Client: The target is an ABM domain-containing protein: MIIRWWRAVAGSDAVLQQYAAHLERNTFAEMAELPGHLGATIAVKVGGTDNELVVTSLWSDLDAAGHFEQGAFDDAVVKPSTQKLLKSFDLKVEYFETLVTTGILDKD
The starting minibinder is: MSERELREEIRRLRERIERIAEESIERGEEVPSFMLDDFDFFFPIYARAGDPEALLRFARRQLRRIREEVRR

This is the structural model for those sequences.
């Protein structure tokens, strides 16, 4: 299983909640239609000052996790509306291969 | 449906989505530059896959979702 990991900074709780709502209402729903998609979440860093966030998605393999590739395979394709909304954002995504999964990630 | 017919239908669907977004903006509603951007974000994924019917299903889903969003 592959984790696709992208970090950004919302700069405020209002911006974070607005962005999370957009992901939930369409972006994550559409990702779920892609082959090999296993789930996604957006999380805010606990104890931070600028609403640092991470968008995490789970994929069956690296080919599935690379659906979003447009240039280099790890280029972050950041939508214009996202660039205008967020304070800052990573230009690269990180990919991790899981070694052990348990609990809710292991699916009953 | 031929590949040409699928491309034409997809273009018409994008135009409908764009009009819905523009009309919402004219009414002072914050509908969904994000949803039009999502259309353009996911479109290349389906185009590279070489499956025009999947791309048509995608476009139909997006039209349905933007309609739901503006009716809230």
């Amino acid at each position: 299983m592959i984790i696709r990991w992208w970090r950004a900074v919302a700069g405020s709780d209002a911006v974070l909640q607005q962005y999370a709502a957009h992901l939930e209402r369409n972006t994550f729903a559409e990702m779920a239609e892609l082959p090999g998609h296993l789930g996604a979440t957006i999380a805010v860093k606990v104890g931070g000052t600028d609403n640092e966030l991470v968008v995490t998605s789970l994929w069956s393999d690296l080919d599935a996790a690379g659906h979003f590739e447009q240039g280099a395979f790890d280029d972050a394709v950041v939508k214009p509306s996202t660039q205008k909304l967020l304070k800052s954002f990573d230009l690269k995504v990180e990919y991790f291969e899981t070694l052990v999964t348990t609990g809710i990630l292991d699916k009953d | 449906m031929s590949e040409r017919e699928l491309r034409e239908e997809i273009r018409r669907l994008r135009e409908r989505i764009e009009r819905i977004a523009e009309e919402s903006i004219e009414r002072g509603e914050e509908v969904p530059s994000f949803m039009l951007d999502d259309f353009d974000f996911f479109f290349p994924i389906y185009a590279r896959a070489g499956d025009p019917e999947a791309l048509l299903r995608f476009a139909r889903r997006q039209l349905r979702r933007i309609r739901e969003e503006v009716r809230r």
How does it sit?

Consultant: All structures and binding changes here are computed, with none measured. On the binder's second helix, F41, F42 and I45 cover a largely hydrophobic patch including target M31, L34, F68 and V77. Binder F34 rests against target H22, S81 and L85, while binder D37 and D38 make polar contacts nearby. The third helix faces target R25, N26, E30 and E33.

Client: Take F to H at position 34 with F to L at position 42. Binder F34 touches target H22, S81 and L85, and F42 touches target T27, E30, M31, L34 and F68.

Consultant: The pair is expected to reduce affinity sharply. No reliable binding arrangement emerges. Making one packing residue polar and shrinking another may remove too much hydrophobic contact, though their effects can't be separated.

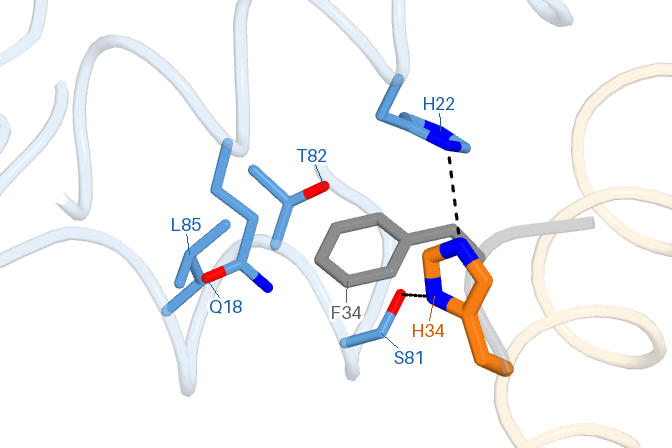
F to H at binder position 34 near target H22, S81 and L85, with the old side chain gray, the new one orange and target residues blue. Each close-up shows one of several predicted models, with close polar atoms joined by dashes; some don't hold up in repeat predictions, and the text doesn't count them.

Client: What about D to E at position 38 and F to Y at position 58? D38 hydrogen-bonds to target N26 and T27 and pairs with K79, while F58 lies against target E30.

Consultant: The calculation disfavors this candidate. Y58 keeps its contact. E38 retains target T27's side chain and K79 and reaches H22, but loses the hydrogen bonds to N26 and the T27 backbone. The longer acid may fit less neatly.

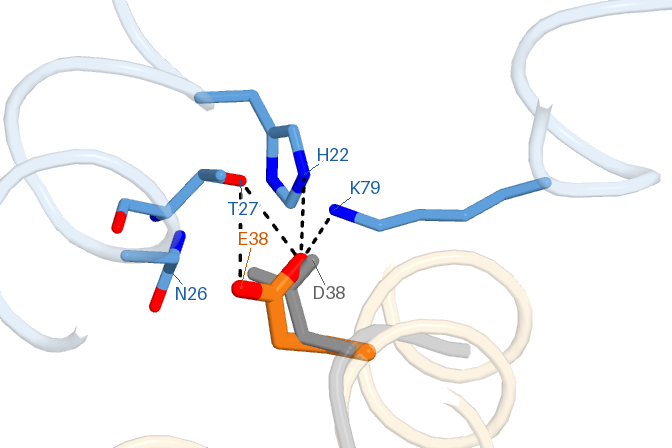
D to E at binder position 38, with target H22, N26, T27 and K79.

Client: Suppose we combine F to S at position 34, Y to F at position 46 and R to N at position 48. Besides F34's packing, that involves Y46's hydrogen bond to target E30 and R48's to the target H67 backbone.

Consultant: A large reduction in affinity is expected. S34 only grazes target S81, F46 still packs but lacks the bonding hydroxyl, and N48 makes no lasting contact. Each loss could contribute.

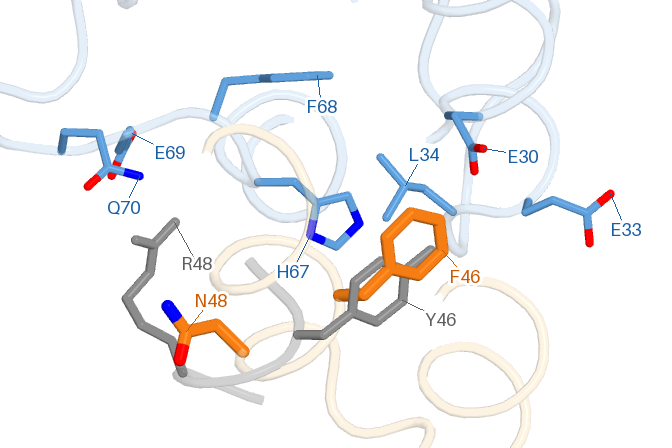
Y to F at binder position 46 and R to N at position 48, with target E30, L34 and H67.

Client: And F to A at position 34 with R to M at position 61? F34 sits on target H22, S81 and L85, and R61 forms salt bridges with target E30 and E33.

Consultant: These are strongly disfavored by the calculation, and the binder's placement becomes uncertain. Alanine offers little packing surface and methionine no positive charge, so both could be responsible.

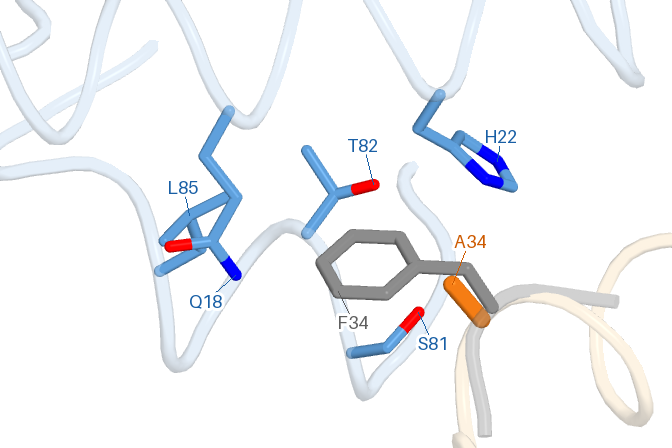
F to A at binder position 34, with target H22, S81 and L85.

Client: Binder Q62 hydrogen-bonds to target N26 and E30. What does Q to R at position 62 do?

Consultant: It is expected to reduce affinity greatly. R62 keeps the N26 bond and gains a salt bridge with target E30, but binder D38 loses its bonds to target N26 and the T27 backbone. The longer side chain probably disturbs a polar network worth more than the added charge pair.

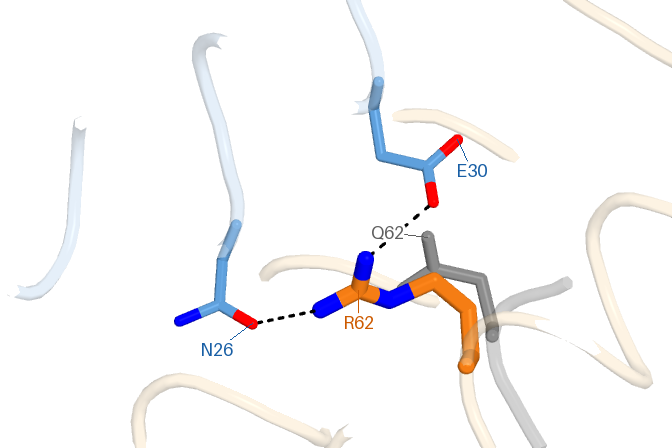
Q to R at binder position 62, with target N26 and E30.

Client: Consider D to G at position 37, R to K at position 65 and R to K at position 72. D37 touches target K79 and P80 and hydrogen-bonds to S81. R65 engages target N26, A29 and E30, and R72 lies near the like-charged target R25.

Consultant: The calculation heavily disfavors the combination. G37 merely brushes target A76, K65 keeps only the N26 bond, and K72 has no persistent contact. Losing the S81 bonds and the E30 salt bridge is a plausible cause, and glycine can also destabilize a helix.

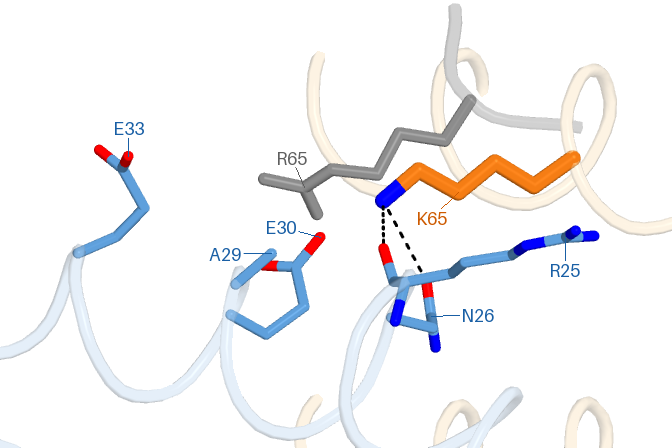
R to K at binder position 65, with target N26, A29 and E30.

Client: How about I to L at position 45, where the isoleucine meets target L34, H67 and F68?

Consultant: Expected affinity is essentially unchanged, so the starting design remains the current lead. L45 touches the same residues, suggesting that this spot tolerates another aliphatic shape.

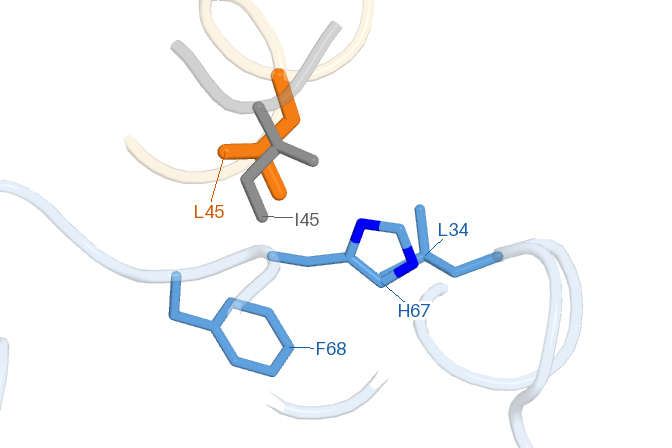
I to L at binder position 45, with target L34, H67 and F68.

Client: What of F to V at position 42 alone? That ring spans target T27, E30, M31, L34 and F68.

Consultant: This replacement is expected to reduce affinity severely. V42 reaches only target E30 and L34, the binder shifts, and its D37 loses the bond to the S81 backbone. Valine seems too small to fill the space and hold the helix in position.

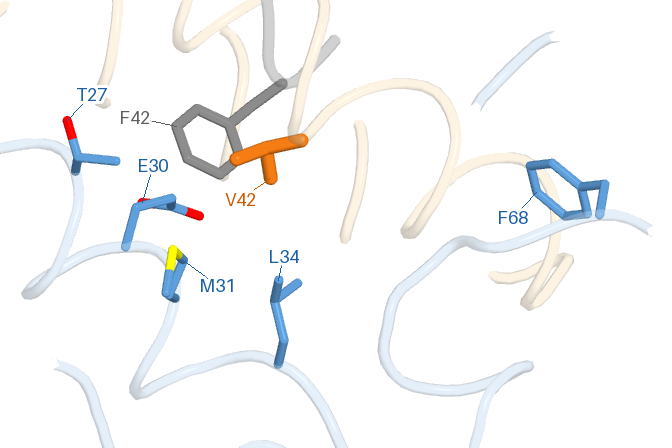
F to V at binder position 42, with target T27, E30, M31, L34 and F68.

Client: Then take F to W at position 42, in that same patch, with R to S at position 65, where arginine contacts target N26, A29 and E30.

Consultant: This candidate is strongly disfavored by the calculation. It yields no dependable docking arrangement. Tryptophan may be too bulky, and serine cannot make the salt bridge, but neither explanation is isolated.

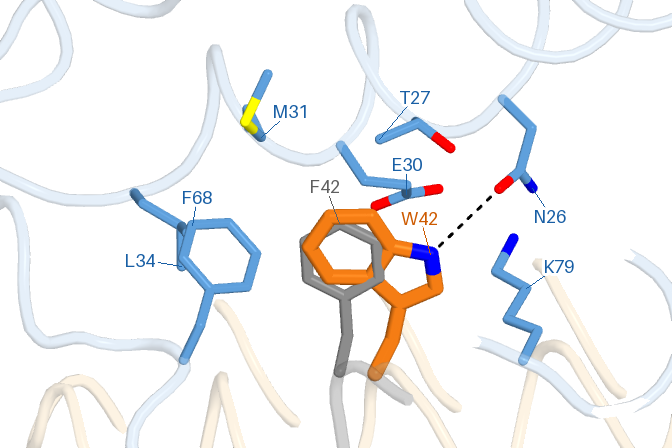
F to W at binder position 42, with target T27, M31, L34 and F68.

Client: Another candidate has F to L at position 34, F to I at position 41 and F to M at position 42. The rings center on target H22 and L85, V77 and K79, and M31 and F68, respectively.

Consultant: Together they are expected to reduce affinity. Binder L34 keeps its partners and adds target T82, and I41 keeps its own. M42 retains only target E30 and F68, making that thinner packing the likeliest, though unproven, cause.

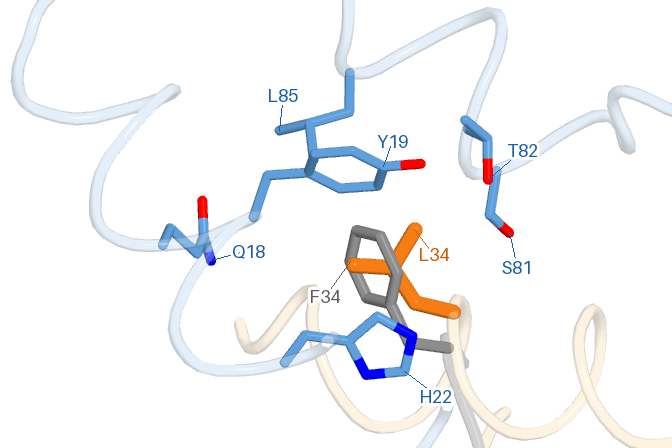
F to L at binder position 34, with target H22, S81, T82 and L85.

Client: What about R to Y at position 61 and E to M at position 69? Binder R61 pairs with target E30 and E33, and binder E69 with target R25.

Consultant: The calculation disfavors them by a wide margin, and no trustworthy bound structure results. Both replacements remove a charge that complements the target, which may leave the third helix poorly held.

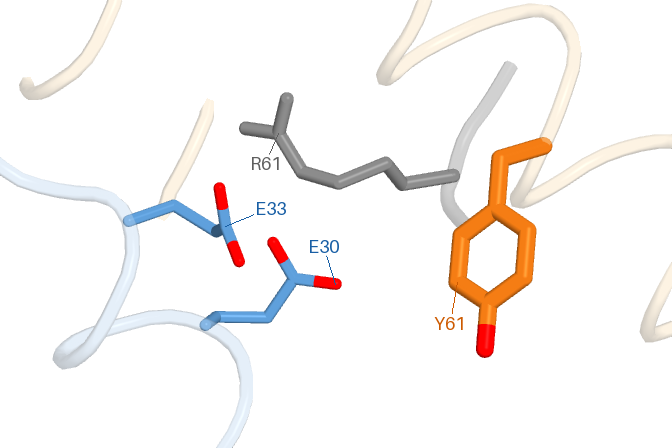
R to Y at binder position 61, with target E30 and E33.

Client: Try R to E at position 16 with F to L at position 34. R16 has no stable target contact, while F34 lies on target H22, S81 and L85.

Consultant: The pair is expected to enhance affinity and becomes the current lead. Binder L34 keeps those partners, and binder V31 now touches target Q18. E16 stays out of contact. Leucine may fit more comfortably, or the charge reversal may act indirectly, so the credit can't be assigned.

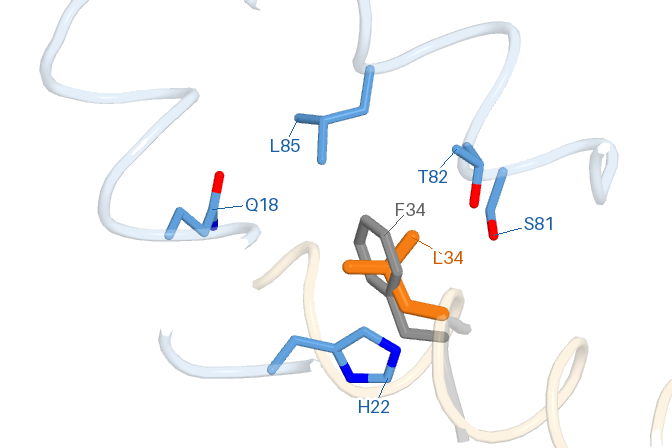
F to L at binder position 34, with target Q18, H22, S81 and L85.

Client: On that lead, binder M35 rests against target N26. What follows from M to D at position 35?

Consultant: A reduction in affinity is expected. D35 hydrogen-bonds to target H22 and N26, but binder V31 loses its packing and F42 parts from target L34. The new bonds probably don't repay those losses and the cost of stripping water from a carboxylate.

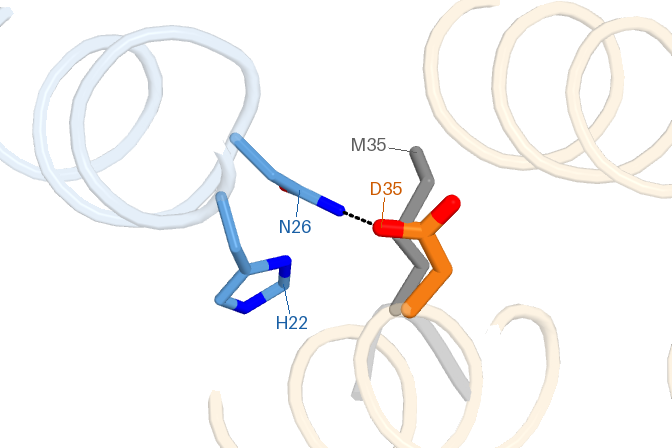
M to D at binder position 35, with target H22 and N26.

Client: And I to V at position 45, against target L34, H67 and F68?

Consultant: The calculation favors it, so it joins the current lead. V45 keeps the same partners. Binder D37 gains bonds to target T82 and D38 to H22, while a D37 bond to S81 and D38's salt bridge with K79 disappear. The smaller side chain may let the helix settle differently.

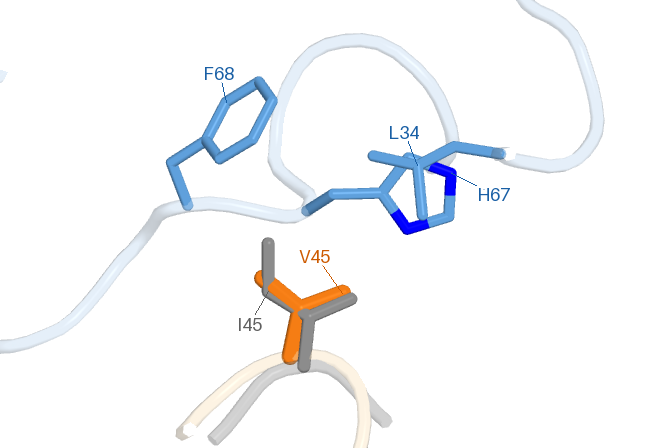
I to V at binder position 45, with target L34, H67 and F68.

Client: Now V to E at position 31, R to K at position 48 and A to L at position 49. V31 touches target Q18 and H22, R48 bonds to the backbone of target H67 and E69, and A49 has no regular partner.

Consultant: This set is expected to enhance affinity, and all three enter the current lead. Binder E31 hydrogen-bonds to target H22, K48 preserves the backbone bonds, and L49 reaches target P35. Added contacts at both ends of the helix could explain the gain, though no replacement is isolated.

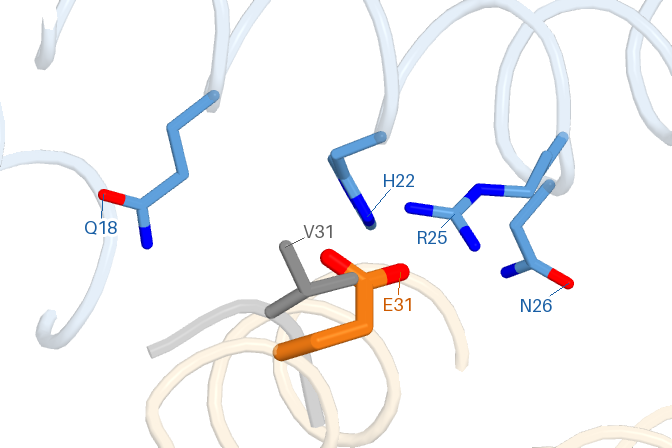
V to E at binder position 31, with target Q18 and H22.

Client: What about D to N at position 38 and E to T at position 69? D38 now bonds to target H22, N26 and T27, and binder E69 pairs with target R25.

Consultant: They are disfavored by the calculation. N38 touches N26 but hydrogen-bonds only to T27, and T69 loses contact. A sparser network and the missing salt bridge could both matter.

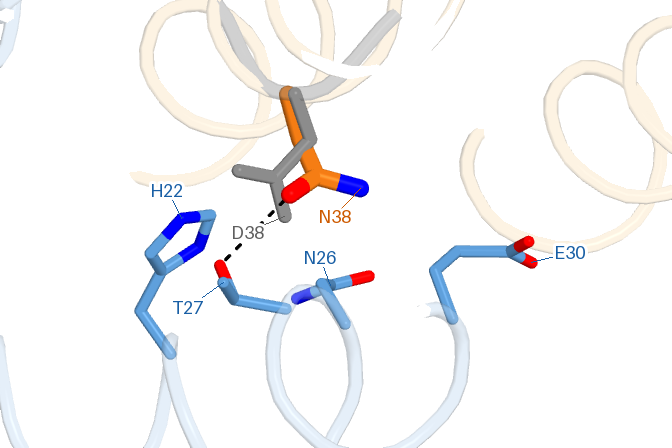
D to N at binder position 38, with target H22, N26 and T27.

Client: Consider L to F at position 34, D to Y at position 38 and F to M at position 58. They currently touch target H22, S81 and L85; H22, N26 and T27; and E30, respectively.

Consultant: Expect a steep reduction in affinity. F34 and M58 keep those partners, but Y38 leans on H22 and N26 without hydrogen bonds, and binder D37 loses its bonds to T82. A bulky ring in this polar site is the main suspect, without being isolated.

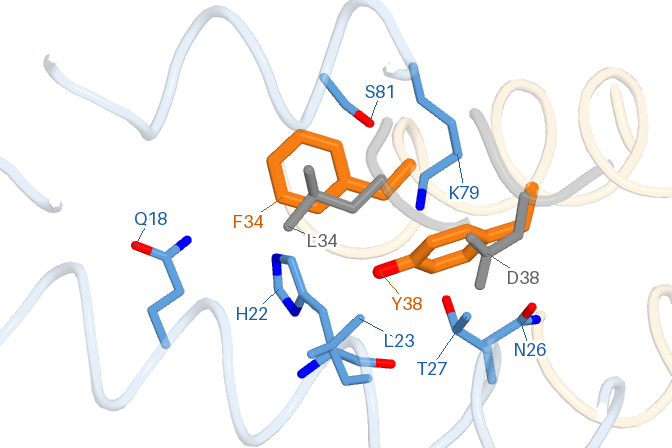
L to F at binder position 34 and D to Y at position 38, with target H22, N26, T27 and S81.

Client: Which design comes out best overall?

Consultant: The current lead, whose expected affinity is far above the start's, with a confidently modelled interface. It carries E16, E31, L34, V45, K48 and L49: MSERELREEIRRLREEIERIAEESIERGEEEPSLMLDDFDFFFPVYAKLGDPEALLRFARRQLRRIREEVRR

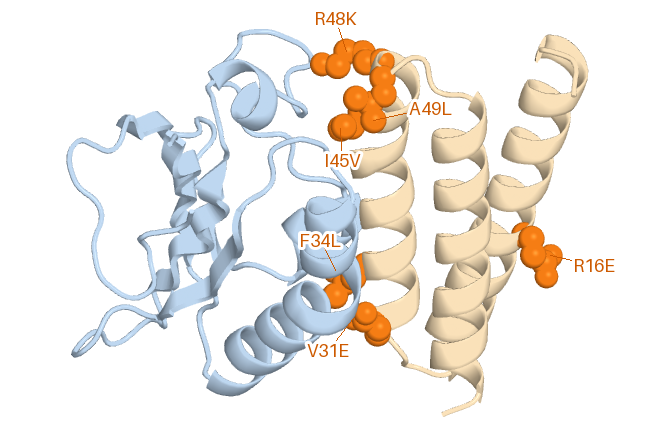
The final complex, with the target pale blue, the binder pale orange and side chains that differ from the start as orange spheres.

Client: So what does this target want from a binder?

Consultant: The predictions favor a hydrophobic center, with phenylalanine at binder position 42 against target M31, L34 and F68, flanked by F41 and a small valine at 45. Position 34 suits a sizable hydrophobe such as leucine against target H22 and L85.

Around that center, they favor aspartates at 37 and 38, bonding to target S81 and T82 and to H22, N26 and T27. Binder Y46, R61, Q62 and R65 surround target E30, and binder E69 complements target R25. At the edges, binder E31, K48 and L49 are favored as a group.

Avoid shrinking position 42, putting aspartate at 35 or arginine at 62. With less certainty, because those replacements come in combinations, avoid small or polar residues at 34, replacing either aspartate, or removing the charges at 61, 65 and 69. A new hydrogen bond or salt bridge can still lower predicted affinity when neighboring contacts are lost.